Student: The target is a cupin domain-containing protein from unclassified Leptolyngbyaceae.

Target sequence: MTVTWVEVTVGAQQQPHQHEPEQVYVLITGKGQMRVGDEAKEVAAGDLIYIPPQALHSIENTGDEVLSYISATTPAFDFKAFYDGAIYKLLT

Starting nanobody, numbered sequentially: QVQLVESGGGLVQAGGSLRLSCAASGSISRIYEMGWYRQAPGKQRELVAAINNNDIRPYADSVKGRFTLSRDNAKNTVYLQMNSLKPEDTAVYYCNVYSDSEYWGQGTQVTVSS

Modelled complex:
């Protein structure tokens, strides 16, 4: 299992991406718009988001402070975690 | 085509600080992500911190609150400020840059003595 702390600055958004390992986000600060598959929902600190294997997902900071979350991914760490943007580029 | 120049490693006592620097140069079209990985003896290489072109900044859980990543876009340079260093932070630290391809630095040794 791989655990990372992620920060998204005000107005920034994660490009839509997908990967085989399943994932959860646990929101720590801020608020945002979360997309998982065809679903979209406003999320805030204290929320837990489950991302199934291969589900296309993205999060946007829609608040006025840094959006931060803990990401837990299983199975073990993906060397390409920081390539989420590269996967977006290849898909778009 | 892209060269990565790493600096700032060395030997430091526990509780000390180091600042790593990685400058990308050469035929650079567009940088999508820059960051640092580390590998300790007998362990797999792991992410330490990164920043992508959307300003998404992942940190390893073990370094959050102690390490801070920053960048200078004009110089294509990323910095890792490492504070409150622990012996467990001892590793070779690798700069990683994603642009037209993936590039890795040669690695810089960080050794934290107790």
């Amino acid at each position: 299992m791989t655990v990372t702390w992620v920060e998204v600055t005000v107005g920034a958004q994660q490009q839509p991406h997908q990967h085989e390992p399943e994932q959860v986000y646990v929101l720590i600060t801020g608020k945002g718009q979360m997309r998982v598959g065809d679903e979209a929902k406003e999320v805030a600190a204290g929320d837990l988001i489950y991302i199934p294997p291969q589900a296309l997902h993205s999060i946007e900071n829609t608040g006025d402070e840094v959006l931060s979350y803990i990401s837990a991914t299983t199975p073990a760490f993906d060397f390409k975690a920081f390539y989420d943007g590269a996967i977006y580029k290849l898909l778009t | 085509q892209v060269q990565l120049v790493e600096s700032g490693g060395g030997l430091v006592q526990a509780g000390g600080s180091l600042r790593l620097s990685c400058a990308a140069s050469g035929s650079i079209s567009r940088i999508y992500e820059m960051g640092w990985y580390r590998q300790a003896p007998g362990k797999q290489r792991e992410l330490v911190a990164a920043i992508n072109n959307n300003d998404i900044r992942p940190y390893a859980d073990s370094v959050k609150g102690r390490f801070t990543l920053s960048r200078d876009n004009a110089k294509n340079t990323v910095y890792l400020q490492m504070n409150s260093l622990k012996p467990e932070d001892t590793a070779v630290y690798y700069c990683n840059v994603y642009s037209d391809s993936e590039y890795w630095g040669q690695g810089t040794q960080v050794t934290v003595s107790s």

Tutor: Every structure and binding outcome here is computed rather than measured.

Student: The first mutant changes the binder's E to T at position 33, A to L at 50, N to D at 54 and Y to L at 59. What happens?

Tutor: It is disfavored by the calculation, and no reliable pose emerges. The binder's Y59, in CDR2, had paired backbones with the target's W5 and packed against it. Losing that ring may matter, but the four mutations cannot be separated.

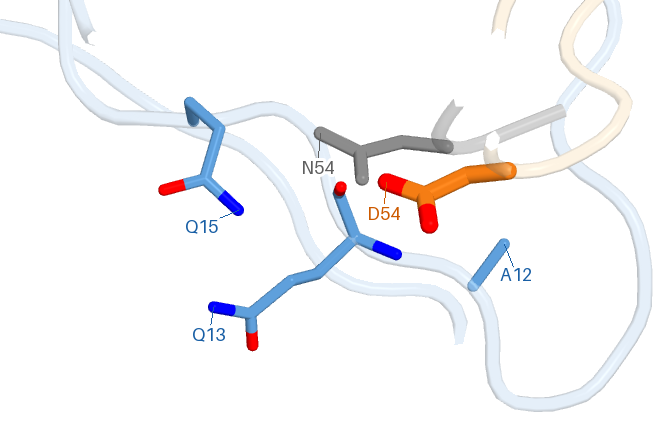
N to D at 54, overlaid on the baseline pose near A12, Q13 and Q15, with the old side chain gray, the new orange and target residues blue. In every panel, a dashed line is a polar contact in that particular model; some don't hold up in repeat predictions, and the text doesn't count them.

Student: What about Y to P at position 32, Y to F at 59, N to T at 96 and Y to V at 98?

Tutor: A predicted loss, again without a trustworthy pose. The binder's Y32 had rested against target K89. Proline removes that ring and may distort CDR1, though the cause is uncertain.

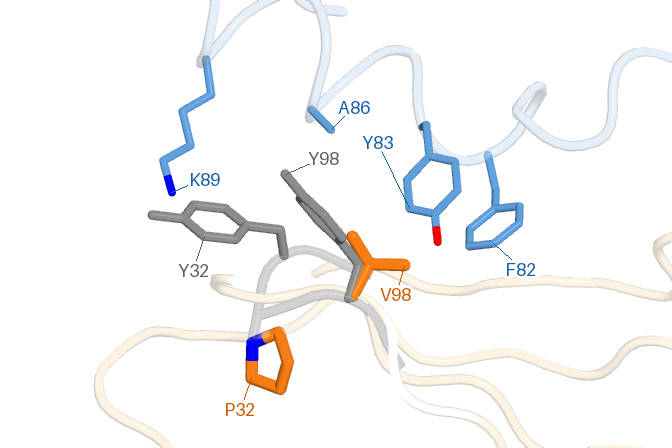
Y to V at 98 and Y to P at 32, overlaid on the baseline pose near target F82, Y83, A86 and K89.

Student: And D to G at position 55, P to L at 58 and Y to W at 59?

Tutor: The modelled interface improves greatly, making this the baseline. The binder's G55 bonds backbone to backbone with target T9, and its L58 packs against target T4, V6 and Y83, where proline made little contact. Its W59 keeps the pairing with target W5, while its R57 gains a salt bridge to target E7. Together these suggest that CDR2 fits better along the target's strand.

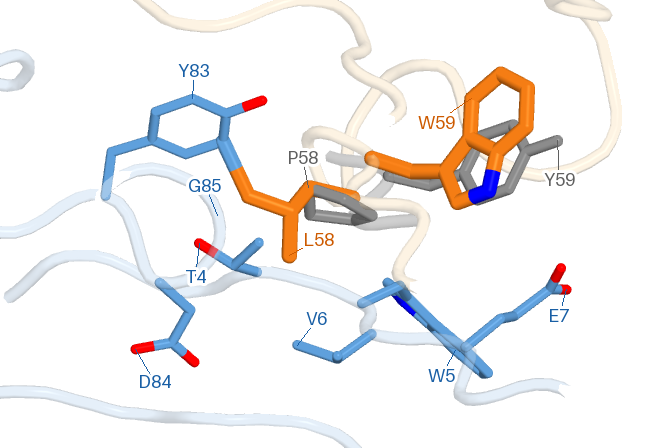
P to L at 58 and Y to W at 59, with target T4 to E7 and Y83 to G85.

Student: Suppose we take Y to L at position 32, L to P at 58, W to Y at 59 and E to Q at 102.

Tutor: That is predicted to bind more weakly. Proline loses the target's T4 and V6, and tyrosine keeps the backbone bond to target W5 without the packing. In CDR3, neutral glutamine gives up a salt bridge to target K80. Any of these could contribute.

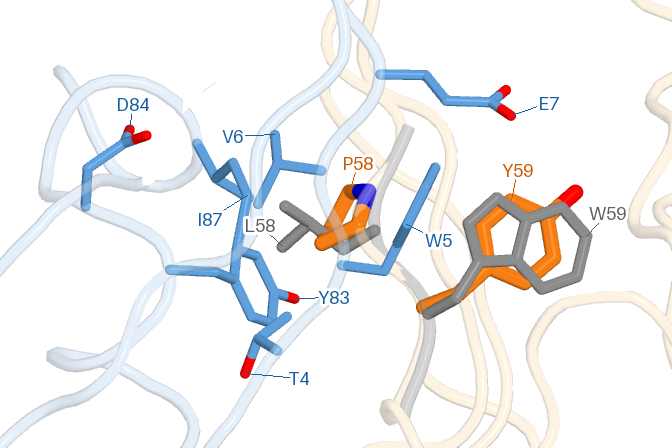
L to P at 58 and W to Y at 59, with target T4 to E7, Y83, D84 and I87.

Student: What does G to S at position 55 do alone?

Tutor: It brings a large predicted loss. Serine still touches target T9, but the hydrogen bonds vanish. Glycine can adopt backbone angles that strain other residues, and this turn probably needs that freedom.

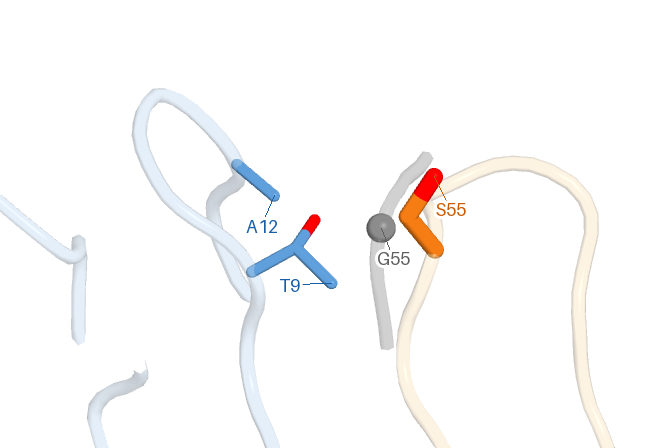
G to S at 55, beside target T9 and A12.

Student: How about N to R at position 96 with E to T at 102?

Tutor: The prediction is essentially unchanged, so the baseline stays. The salt bridge to target K80 goes, and both new side chains only graze target D84. The pose shifts, bringing the binder's N52 and L58 against target L91, which may compensate.

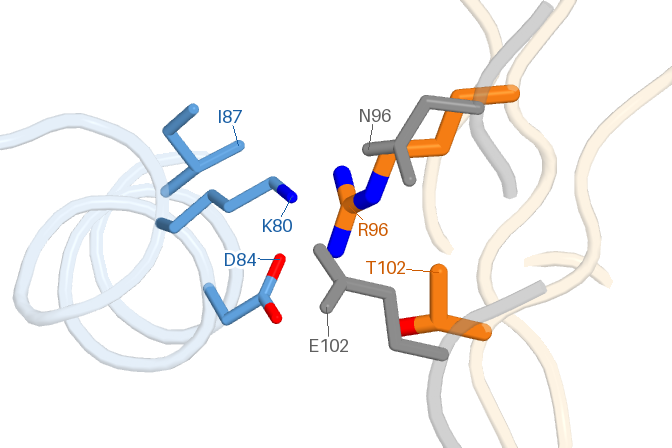
E to T at 102 and N to R at 96, with target K80, D84 and I87.

Student: And L to R at position 58?

Tutor: This mutant is favored by the calculation and becomes the baseline. Arginine trades leucine's packing for glancing contacts, which hardly explains the gain. The pose does shift: the binder's I56 regains contact with target Q14, and its R45 leaves the like-charged target K80, perhaps easing repulsion.

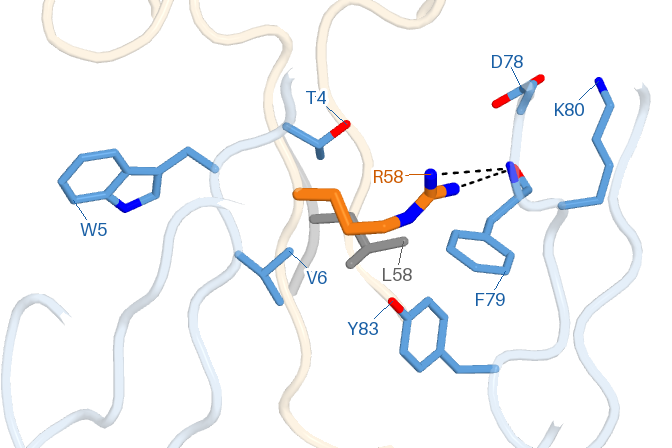
L to R at 58, with target T4 to V6, D78 to K80 and Y83.

Student: What follows from I to R at position 56, Y to I at 98 and S to Y at 99?

Tutor: The modelled interface deteriorates sharply, leaving no dependable pose. The binder's I56 had packed against target Q14, and its Y98 against target I87. A long charged side chain may fit poorly at 56, but that mutation is not isolated.

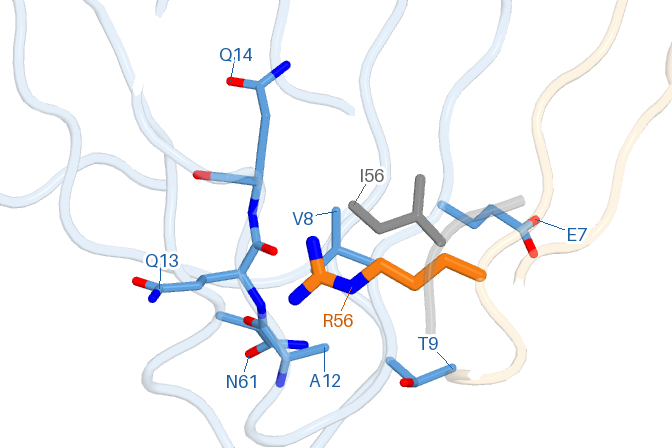
I to R at 56, overlaid on the baseline pose near target E7 to T9 and A12 to Q14.

Student: What about R to H at position 57?

Tutor: It is predicted to bind more weakly. Histidine keeps the backbone bond to target E7 but, being shorter and mostly neutral, loses the salt bridge. That bridge seems useful in this pose.

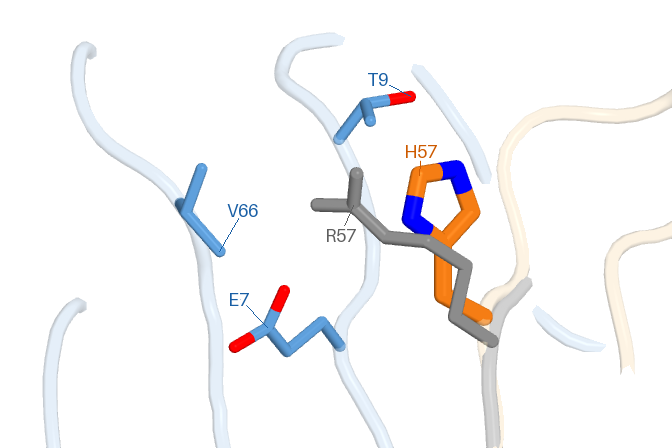
R to H at 57, with target E7, T9 and V66.

Student: Consider G to L at position 55, W to F at 59, S to P at 99 and E to D at 102.

Tutor: The predicted loss is large. Leucine, like serine, loses the hydrogen bonds to target T9. Phenylalanine no longer packs against target W5 and E7, and the shorter aspartate misses target K80 as the pose shifts. The earlier serine result makes position 55 a strong suspect.

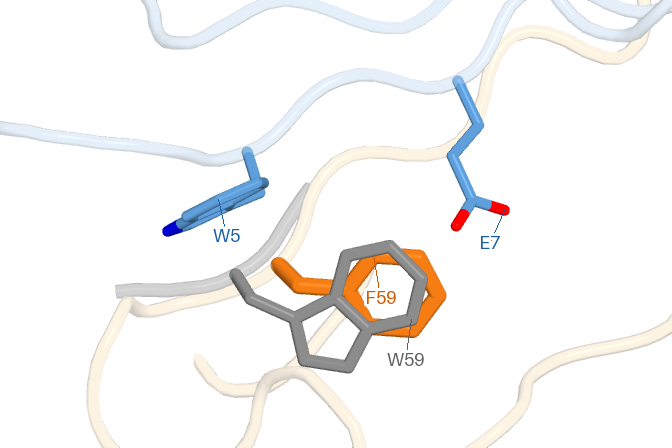
W to F at 59, beside target W5 and E7.

Student: And N to T at position 52, R to H at 57, N to R at 96 and E to T at 102?

Tutor: A predicted gain, which sets a new baseline. Salt bridges to target E7 and K80 disappear, but in a shifted pose the binder's R96, T102 and framework Y37 gather around target Y83. Its T52 has no steady contact. Histidine was disfavored alone, and the CDR3 pair was neutral earlier, so their effects apparently depend on context.

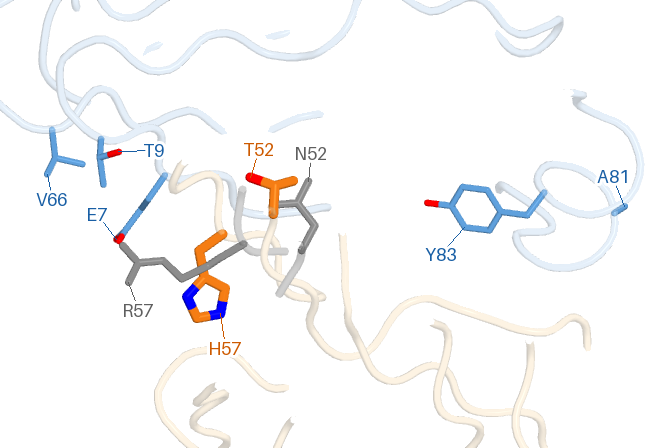
R to H at 57 and N to T at 52, with target E7, T9, V66, A81 and Y83.

Student: How do N to L at position 54, R to N at 96 and Y to L at 98 fare?

Tutor: They are strongly disfavored by the calculation, which finds no convincing pose. Leucine's side chain cannot replace the hydrogen bond from the binder's N54 to the backbone of target Q13. The residues that packed against target Y83 and Y88 also change, so the blame may be shared.

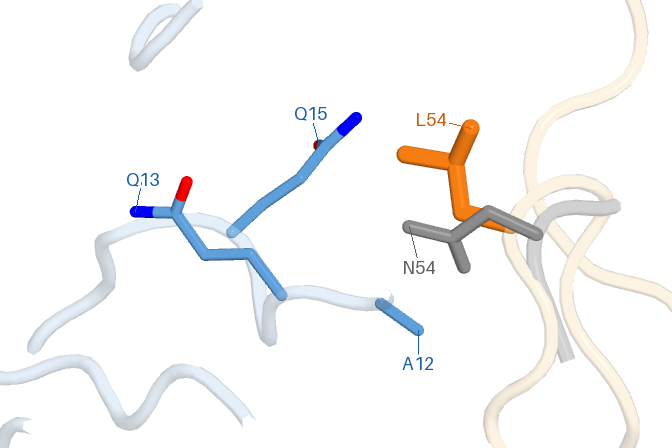
N to L at 54, overlaid on the baseline pose near target A12, Q13 and Q15.

Student: What about N to D at position 53 with R to L at 58?

Tutor: This is predicted to bind more tightly and is carried forward. The pose shifts, and leucine packs against target T4, V6, I87 and Y88, a largely nonpolar patch bridging strand and helix. The binder's E33 now hydrogen bonds to the backbone of target I87. Its D53 makes no steady contact but could act indirectly. Since arginine was favored earlier, the preference at 58 probably depends on the pose.

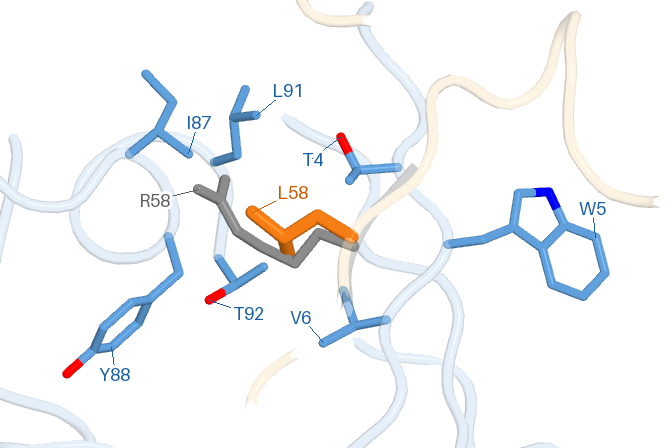
R to L at 58, with target T4 to V6, I87, Y88, L91 and T92.

Student: And R to E at position 96 with T to L at 102?

Tutor: The modelled interface deteriorates markedly. In the baseline, the binder's R96 hydrogen bonds to the backbone of target Y83 and G85, and its T102 to target D84. Glutamate cannot donate such bonds and puts negative charge near an acidic loop. Leucine packs against target Y83 and A86, apparently a poor exchange.

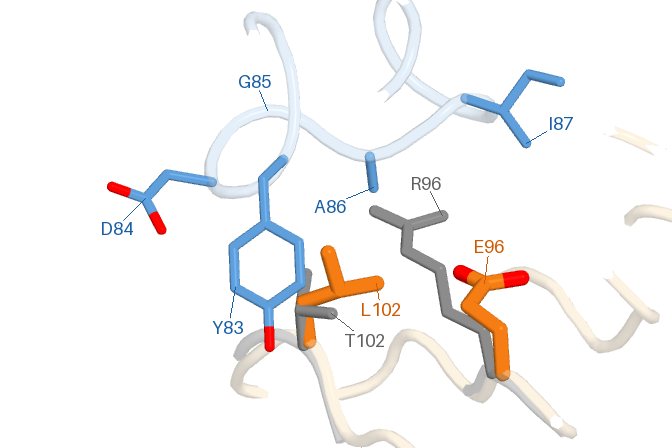
T to L at 102 and R to E at 96, with target Y83 to I87.

Student: Suppose we make N to H at position 54, W to E at 59, Y to W at 98 and T to N at 102.

Tutor: A large predicted loss, with no credible pose. All four original residues contacted the target. Glutamate at 59 removes a ring and brings an acid near target E7, one plausible cause among several.

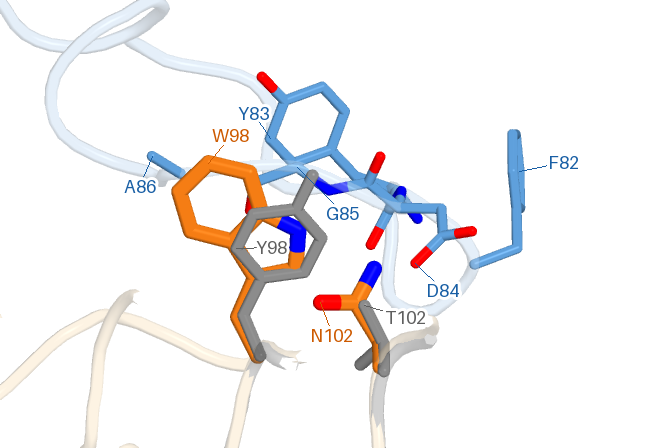
Y to W at 98 and T to N at 102, overlaid on the baseline pose near target F82 to A86.

Student: What about E to D at position 33, L to I at 58, Y to G at 98 and S to G at 101?

Tutor: The calculation disfavors it. The shorter aspartate loses the bond to target I87, and isoleucine keeps target T4 and V6 but loses I87 and Y88. Glycine at 98 gives up packing along target D84 to A86, and the binder's T102 lets go of target D84. The grip on this loop and helix seems to loosen.

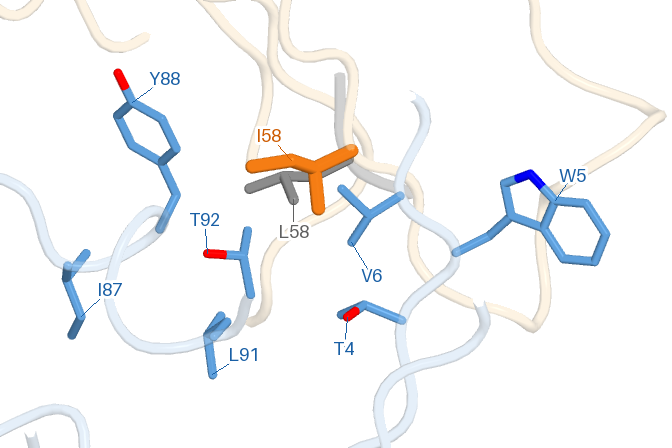
L to I at 58, with target T4 to V6, I87, Y88, L91 and T92.

Student: Which design comes out best?

Tutor: The mutant that introduced D53 and restored L58. It is strongly favored over the start, with a confidently predicted interface.

Its sequence: QVQLVESGGGLVQAGGSLRLSCAASGSISRIYEMGWYRQAPGKQRELVAAITDNGIHLWADSVKGRFTLSRDNAKNTVYLQMNSLKPEDTAVYYCRVYSDSTYWGQGTQVTVSS

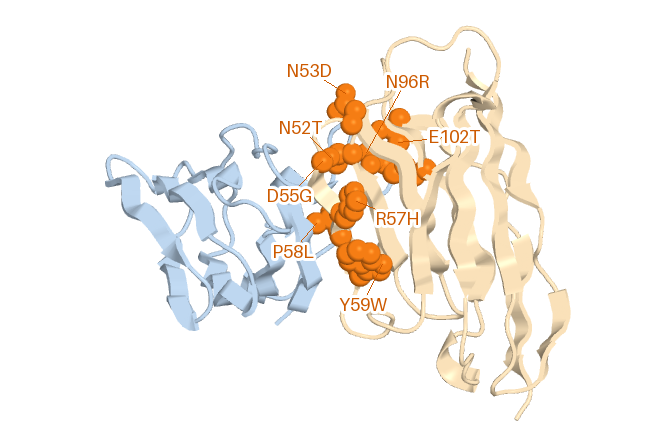
The final complex, with the target pale blue, the binder pale orange and side chains that differ from the start as orange spheres.

Student: So what does this target want from a binder?

Tutor: The predictions favor backbone pairing along target V3 to T9, through the binder's G55, H57, W59 and D61. Glycine at 55 is the clearest preference. The best design also has a large aromatic at 59 against target W5, leucine at 58 and isoleucine at 56 against the target's strand and helix region, and a hydrogen-bonding N54 at target Q13.

Along target Y83 to I87, the predictions favor hydrogen-bonding side chains, the binder's R96, T102 and E33, with its aromatic Y98 packed alongside. Framework Y37, R45 and W104 cover target F79.

They argue against adding a side chain at 55 and, less certainly because the mutations came in groups, against shrinking 59 or 98, or pairing an acid at 96 with a nonpolar residue at 102. The choices at 57 and 58 need judging afresh whenever the pose shifts.